# Shaping a minibinder for bacterial adenosylhomocysteine nucleosidase

Target, adenosylhomocysteine nucleosidase: MILIIGAMQEEVFALTSLMSDVKSTRVSGVDVYTGVLSNQEVIVAQSGVGKVNAAYTASSLIGVYKPHIVLNIGSAGGLKSDQKHGDMVVATHLQYHDLDIGPGTQTDKRFIFETDANLFQTAKKTLESMEKRYHVGLIVSGDQFVTKSSQAFLNIQKHFSDAICVEMEATAIAHVCHRSQTPFIVLRGLSDVTHDPENDIDFEQYLPLASKVSAALCQAFILNL

Starting binder, 63 residues: GEEKMRKLEALFLYYRELFEDLVNQIDAAEAAGDEELVAEVAAQSMELAKEYERKEAAIEAEN

Predicted complex (target, then binder):
């Protein structure tokens, strides 16, 4: 059993559109869609936005389904100048950009979550086989939609300068998976970039593209498992 | 209860087919390098999602 978590409706629809034998239900207050993707039985959950929604969803559904693997899909905001909307992103590791328990929080290994090594090798092969731009590295999460003018953006630049993108759920899911000893990986698409000088298009316009890119990456990843 | 969940499932399955069509259109437009068409289909997808949310909320509000 593979559990796949996406926060938003656009992200979930993009993935379920690639599935067969789709059934809809509700488990522990979470909308759940079961079916087949790339010849594997999958459970897709719509968590809602933010760390609490993501952690609740991950914890509850790991308890119910006991999946062998957890995937996180959806959109993310690009932090590097060479990125474009629709680029694929895969995490090597995850951190909160909005957690502060005092000096040394940013280097505290209790809050740095590594992508599963075997899943990451599968992701590398998948990315190399696709004819699309991709980025691999640190993903940071927090309960803010980050824009160039946000205080969170300044904090990320100062303390997480190697981060490739930002979003609002992935680290919380990674944290739950770490505690439950469940292999985990993030497979997302970029919906917005802070360094595109010709981009006057907002998150809403590119969310469907990012969602489709994430879903296509997820489908290809599962095919290579 | 059970009736509400069946309505929600039927709504989801109906819109899932509509979203599948839009995903296919985004794929075709992207493969053709037609960035304007990608943006147009993306806008249609966002409007379809808003329509689904309104209908979902209406079913959720039923007694």
């Amino acid at each position: 059993m593979i559990l796949i978590i996406g926060a938003m409706q656009e992200e979930v629809f993009a993935l379920t559109s690639l599935m067969s034998d789709v059934k809809s239900t509700r488990v522990s207050g979470v909308d759940v869609y079961t079916g087949v993707l790339s010849n594997q039985e999958v459970i897709v959950a719509q968590s809602g936005v933010g760390k609490v929604n993501a952690a609740y969803t991950a914890s509850s559904l790991i308890g119910v389904y006991k999946p062998h693997i957890v995937l996180n899909i959806g959109s993310a905001g690009g932090l590097k100048s060479d990125q474009k909307h629709g680029d694929m992103v895969v995490a090597t590791h995850l951190q909160y950009h909005d957690l502060d328990i005092g000096p040394g929080t940013q280097t505290d290994k209790r809050f740095i979550f590594e992508t599963d090594a075997n899943l990451f090798q599968t992701a590398k092969k998948t990315l190399e086989s696709m004819e699309k731009r991709y980025h691999v590295g640190l993903i940071v999460s927090g309960d803010q939609f980050v824009t160039k003018s946000s205080q969170a953006f300044l904090n990320i630049q100062k303390h997480f300068s190697d981060a490739i993108c930002v979003e609002m759920e992935a680290t919380a899911i990674a944290h739950v998976c770490h505690r439950s000893q469940t292999p985990f990986i993030v497979l997302r698409g970029l919906s917005d970039v802070t360094h595109d000088p010709e981009n006057d298009i907002d998150f809403e316009q590119y969310l469907p593209l990012a969602s489709k890119v994430s879903a296509a990456l997820c489908q290809a990843f599962i095919l290579n498992l | 209860g059970e009736e509400k969940m069946r309505k929600l499932e039927a709504l989801f399955l109906y819109y899932r087919e509509l979203f599948e069509d839009l995903v296919n259109q985004i794929d075709a437009a992207e493969a053709a390098g037609d960035e304007e068409l990608v943006a147009e289909v993306a806008a249609q997808s966002m409007e379809l999602a808003k329509e689904y949310e309104r209908k979902e909320a209406a079913i959720e509000a039923e007694n």

The site spans three parts of the target: a helix bearing Gln9, Glu10, Phe13 and Thr16; a loop and strands carrying Met19, Val22, Ser24, Arg26, Asp31 and Tyr33; and a helical stretch from Glu204 to Lys212. The binder lays two helices across them.

All structures and outcomes here are computed rather than measured, and real binding may differ. Each step mutates the current lead, the highest-ranking design so far.

## The Phe13 helix and its flanks

Problem 1. What does F19Y, in the binder's first helix, do to the starting design?

Solution. It is predicted to boost binding greatly, and the variant becomes the current lead. Phe19 touches only target Phe13. Tyrosine keeps that contact, adds target Glu10 and Ala14, and hydrogen-bonds to Glu10. The benefit plausibly comes from keeping an aromatic ring while reaching further with a polar tip.

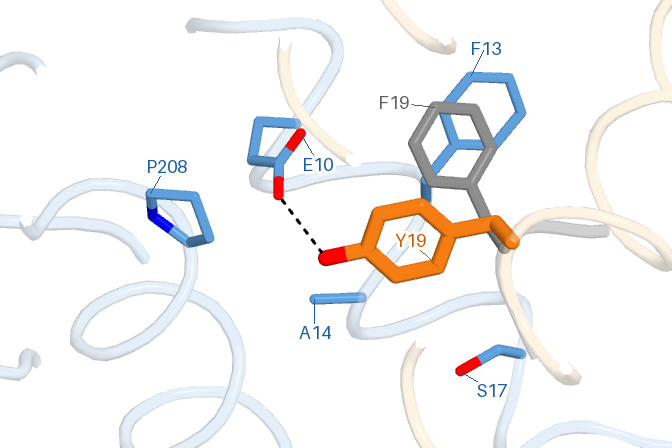
F19Y beside target Glu10, Phe13 and Ala14, with the old side chain gray, the new one orange and target residues blue. Each close-up shows one of several predicted models, with close polar atoms joined by dashes; the text follows the consensus of the predictions, so the two can differ.

Problem 2. How does the charge reversal E56K, in the second helix, fare?

Solution. It ranks about the same and is not kept. Glu56 sits near the similarly charged target Asp31. Lysine forms a salt bridge there but lies close to the positive target Arg26, so it may trade one repulsion for another.

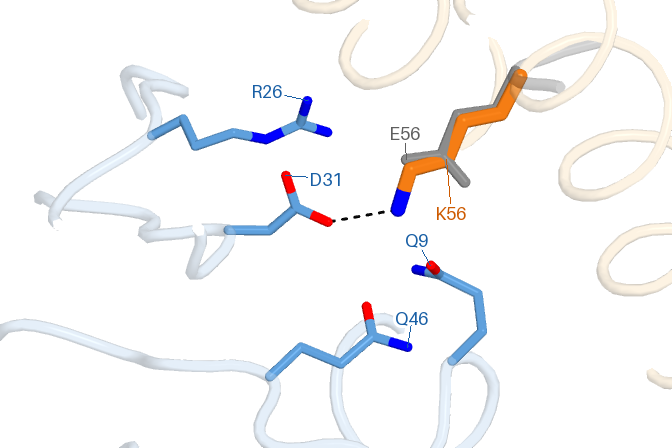
E56K near target Arg26 and Asp31.

Problem 3. What follows from A42V, also in the second helix?

Solution. The mutation is predicted to diminish binding, so alanine stays. Ala42 rests against target Pro208, and valine reaches Leu209 as well. The added contact does not explain the decline, though a branched side chain may fit this helical position less comfortably.

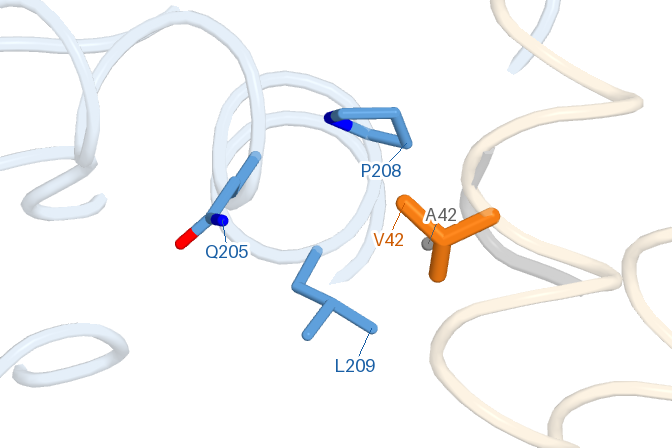
A42V beside target Pro208 and Leu209.

## The surface around Thr16 and the strands

Problem 4. What happens when F12N in the first helix is paired with E60Y in the second?

Solution. The pair ranks far lower and is dropped. In the current lead, Phe12 lies against target Phe13, Thr16 and Tyr33, while Glu60 forms a salt bridge with target Arg26. The variant gives up both the ring at 12 and the charge at 60, and cannot be placed reliably on the target. Either loss could be responsible.

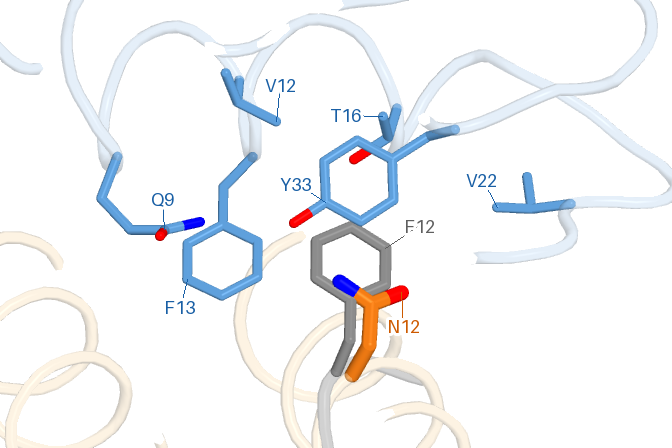
F12N, overlaid on the earlier design's pose, with target Phe13, Thr16 and Tyr33.

Problem 5. How do E9S and R16Y, both in the first helix, affect the design?

Solution. Together they are predicted to diminish binding sharply, and neither is kept. Binder Glu9 hydrogen-bonds to the backbone of target Ser24. Binder Arg16 does likewise with target Thr16 and Met19 while lying along Phe13 and Val22. Disturbing both anchors may be why no dependable binding arrangement emerges, but their shares cannot be separated.

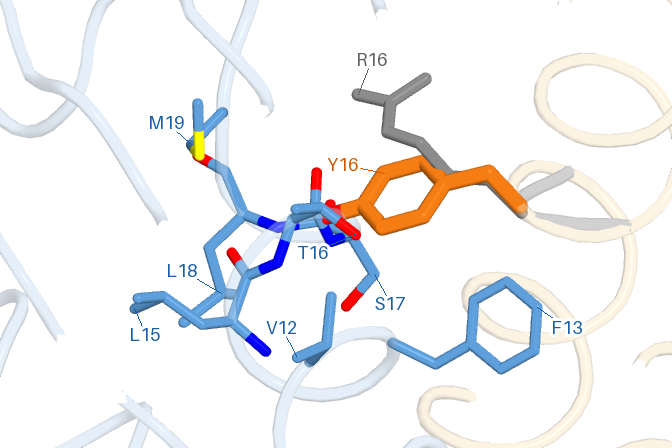
R16Y, overlaid on the earlier design's pose, with target Phe13, Thr16 and Met19.

Problem 6. What about R16F together with E53H in the second helix?

Solution. This variant ranks far lower, leaving the current lead in place. Its position on the target is uncertain. Phenylalanine cannot make arginine's side-chain hydrogen bonds, which is a plausible cause, although replacing Glu53, a neighbor of target Gln9, may also matter.

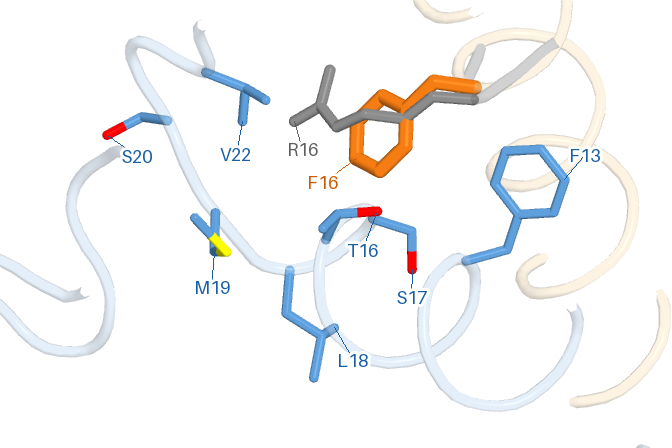
R16F, overlaid on the earlier design's pose, with target Thr16, Met19 and Val22.

Problem 7. What does F12I do on its own?

Solution. It is predicted to diminish binding greatly, and Phe12 stays. The modelled complex is too uncertain for new contacts to be read. Since isoleucine is also hydrophobic, greasiness alone seems insufficient: the surface formed by target Phe13, Thr16 and Tyr33 appears to suit a broad, flat ring.

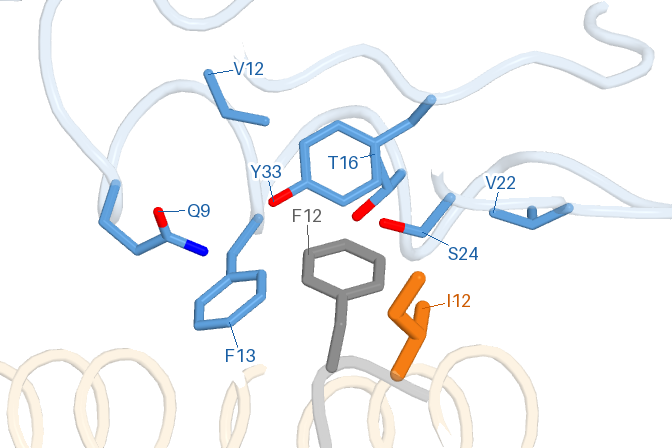
F12I with target Phe13, Thr16 and Tyr33.

## Along the binder's second helix

Problem 8. How does A49V fare alongside E20K in the first helix?

Solution. The pair ranks higher, and both mutations enter the current lead. Lys20 touches target Ser17, as glutamate does. Val49 keeps alanine's contacts with target Gln9 and Phe13 and adds Glu10. Fuller packing may help, but neither mutation is tested alone. Binder Tyr19 and Ser45 lose their hydrogen bonds to target Glu10, so those bonds appear dispensable here.

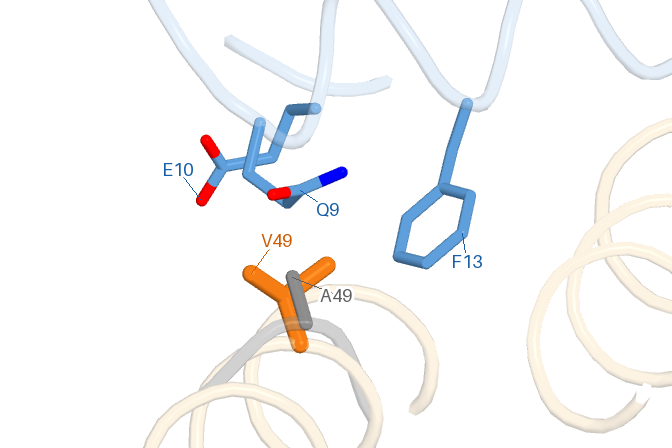
A49V beside target Gln9, Glu10 and Phe13.

Problem 9. What results from combining A39M with E56K?

Solution. The combination is predicted to boost binding, and both are carried forward. Ala39 has no consistent partner, whereas the long, flexible methionine reaches target Gln205 and Tyr206. Binder Ile26, Val38 and Ala42 also gain contact with target Leu209. Lys56 again pairs with target Asp31 while sitting near Arg26. Because E56K alone makes little difference in step 2, methionine is the likelier contributor, though the background has since changed.

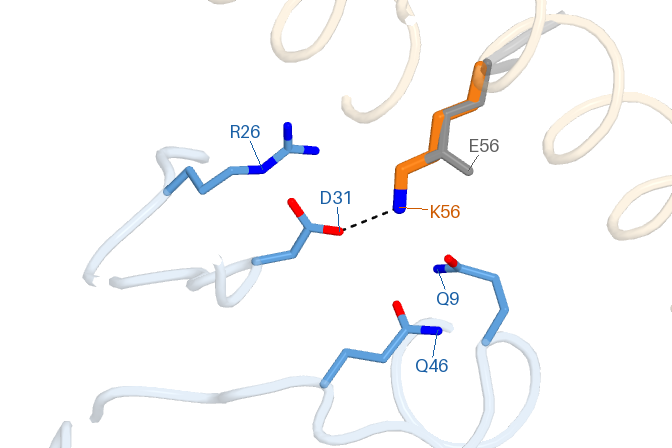
E56K with target Gln9, Arg26 and Asp31.

Problem 10. Where does V38T rank?

Solution. It comes out about level, and Val38 remains. Threonine resembles valine in shape, and both touch target Leu209, suggesting that this contact tolerates a hydroxyl.

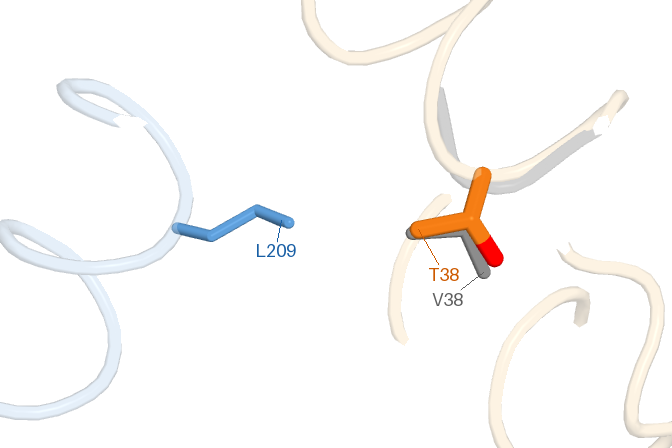
V38T beside target Leu209.

## The Met19 loop and neighboring strands

Problem 11. What is the effect of R16P with E40K in the second helix?

Solution. The variant ranks far lower and is set aside. Pro16 retains only the contact with target Phe13, losing Val22 and the backbone bonds to Thr16 and Met19. Binder Glu9 also lets go of target Ser24, and binder Met5 of target Thr25. Neither residue at position 40 engages the target consistently, so proline, which also tends to distort helices, is the likelier cause.

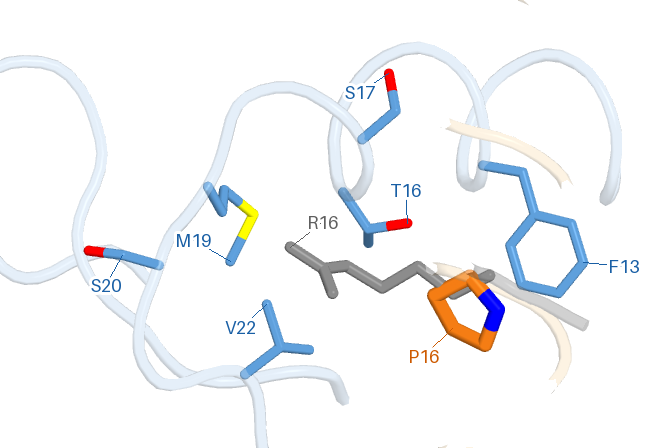
R16P with target Phe13, Thr16, Met19 and Val22.

Problem 12. How does E60D, near the binder's C-terminus, compare?

Solution. Predicted binding is essentially unchanged, so Glu60 stays. The shorter aspartate still forms the salt bridge with target Arg26, which apparently accepts either acid.

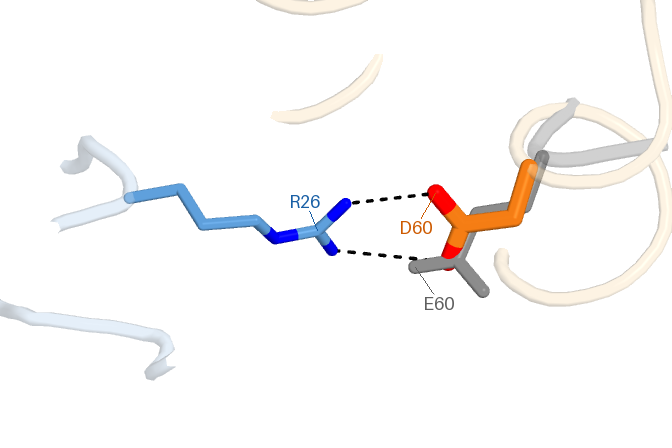
E60D beside target Arg26.

Problem 13. What do V38T and K56H do together?

Solution. They leave the ranking about where it is and are not adopted. Thr38 preserves the contact with target Leu209. His56 replaces the salt bridge to target Asp31 with a hydrogen bond and removes the like-charge pairing with Arg26. Less attraction and less repulsion may balance out.

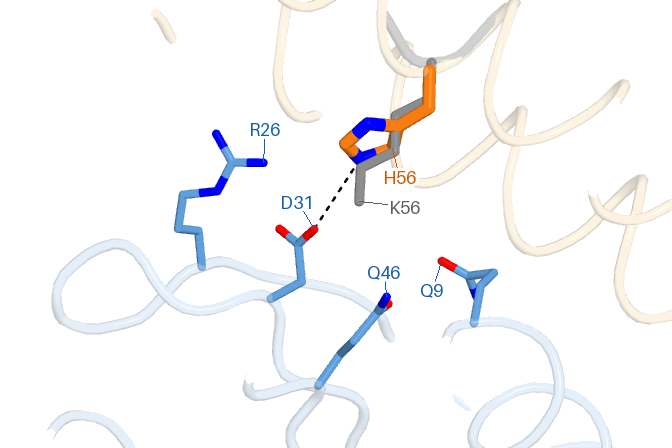
K56H near target Arg26 and Asp31.

## The rings around Phe13

Problem 14. What happens with Y52F in the second helix?

Solution. It ranks about equal, and the current lead keeps Tyr52. Both rings lie against target Gln9 and Phe13, so the hydroxyl seems to add little.

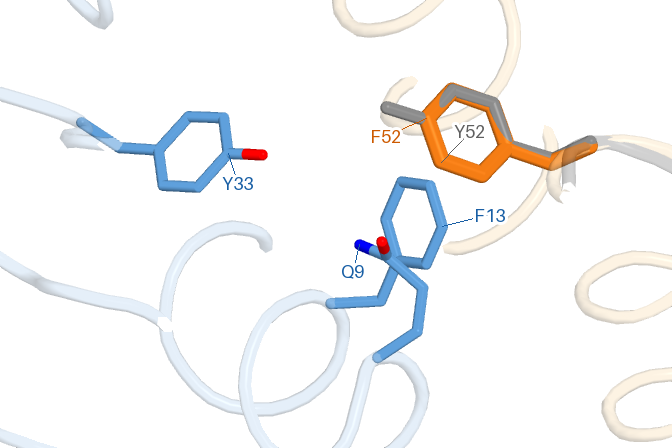
Y52F with target Gln9, Phe13 and Tyr33.

Problem 15. How does F12Y fare in combination with R16Y?

Solution. Predicted binding holds roughly steady, and the current lead stands. Tyr12 keeps a ring against target Phe13 and Tyr33, touches Ser24 and hydrogen-bonds to Thr16. Tyr16 loses arginine's contact with target Phe13 and its bond to the Thr16 backbone, but rests on Thr16, Ser17 and Val22 and still bonds to the Met19 backbone. R16Y is thus tolerated in this setting. The drop in step 5 may reflect E9S or the different surrounding residues.

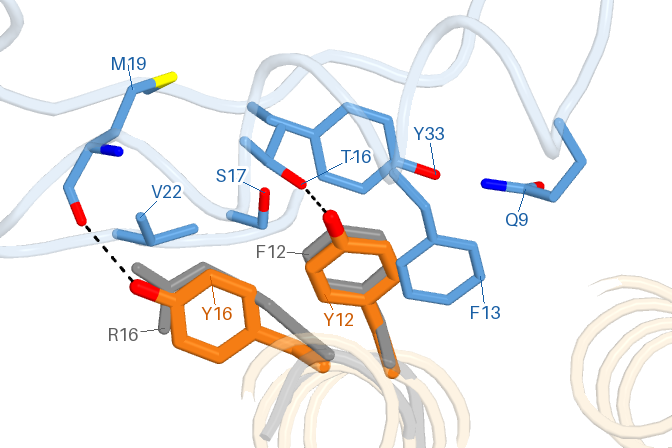
F12Y and R16Y with target Phe13, Thr16, Met19, Val22 and Tyr33.

## What this target wants from a binder

The best design overall comes from step 9. It carries F19Y, E20K, A39M, A49V and E56K, ranks far higher than the start, and has a confidently predicted interface.

Its sequence: GEEKMRKLEALFLYYRELYKDLVNQIDAAEAAGDEELVMEVAAQSMELVKEYERKKAAIEAEN

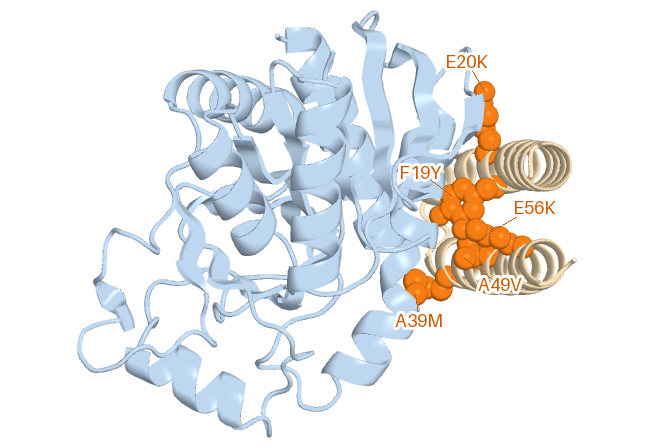
The whole final complex, with the target pale blue, the binder pale orange and side chains that differ from the start as orange spheres.

The predictions favor aromatic rings around target Phe13. Binder position 19 prefers tyrosine to phenylalanine, and 52 accepts either. Position 12 suits phenylalanine, with tyrosine tolerated alongside R16Y. Position 16 appears to need a side chain that can hydrogen-bond to the target's Met19 backbone: arginine or, in one setting, tyrosine. Binder Glu9, bonded to the backbone of target Ser24, looks worth retaining.

Along the second helix, the predictions favor Met39 against target Gln205 and Tyr206 and Val49 against the Phe13 helix, although each is tested only with a partner mutation. There is latitude at binder positions 38 (valine or threonine), 56 (glutamate, lysine or histidine) and 60 (either acid).

They disfavor isoleucine at binder position 12 and valine in place of the small Ala42. On the less direct evidence of paired mutations, they also argue against asparagine at 12 and proline or phenylalanine at 16.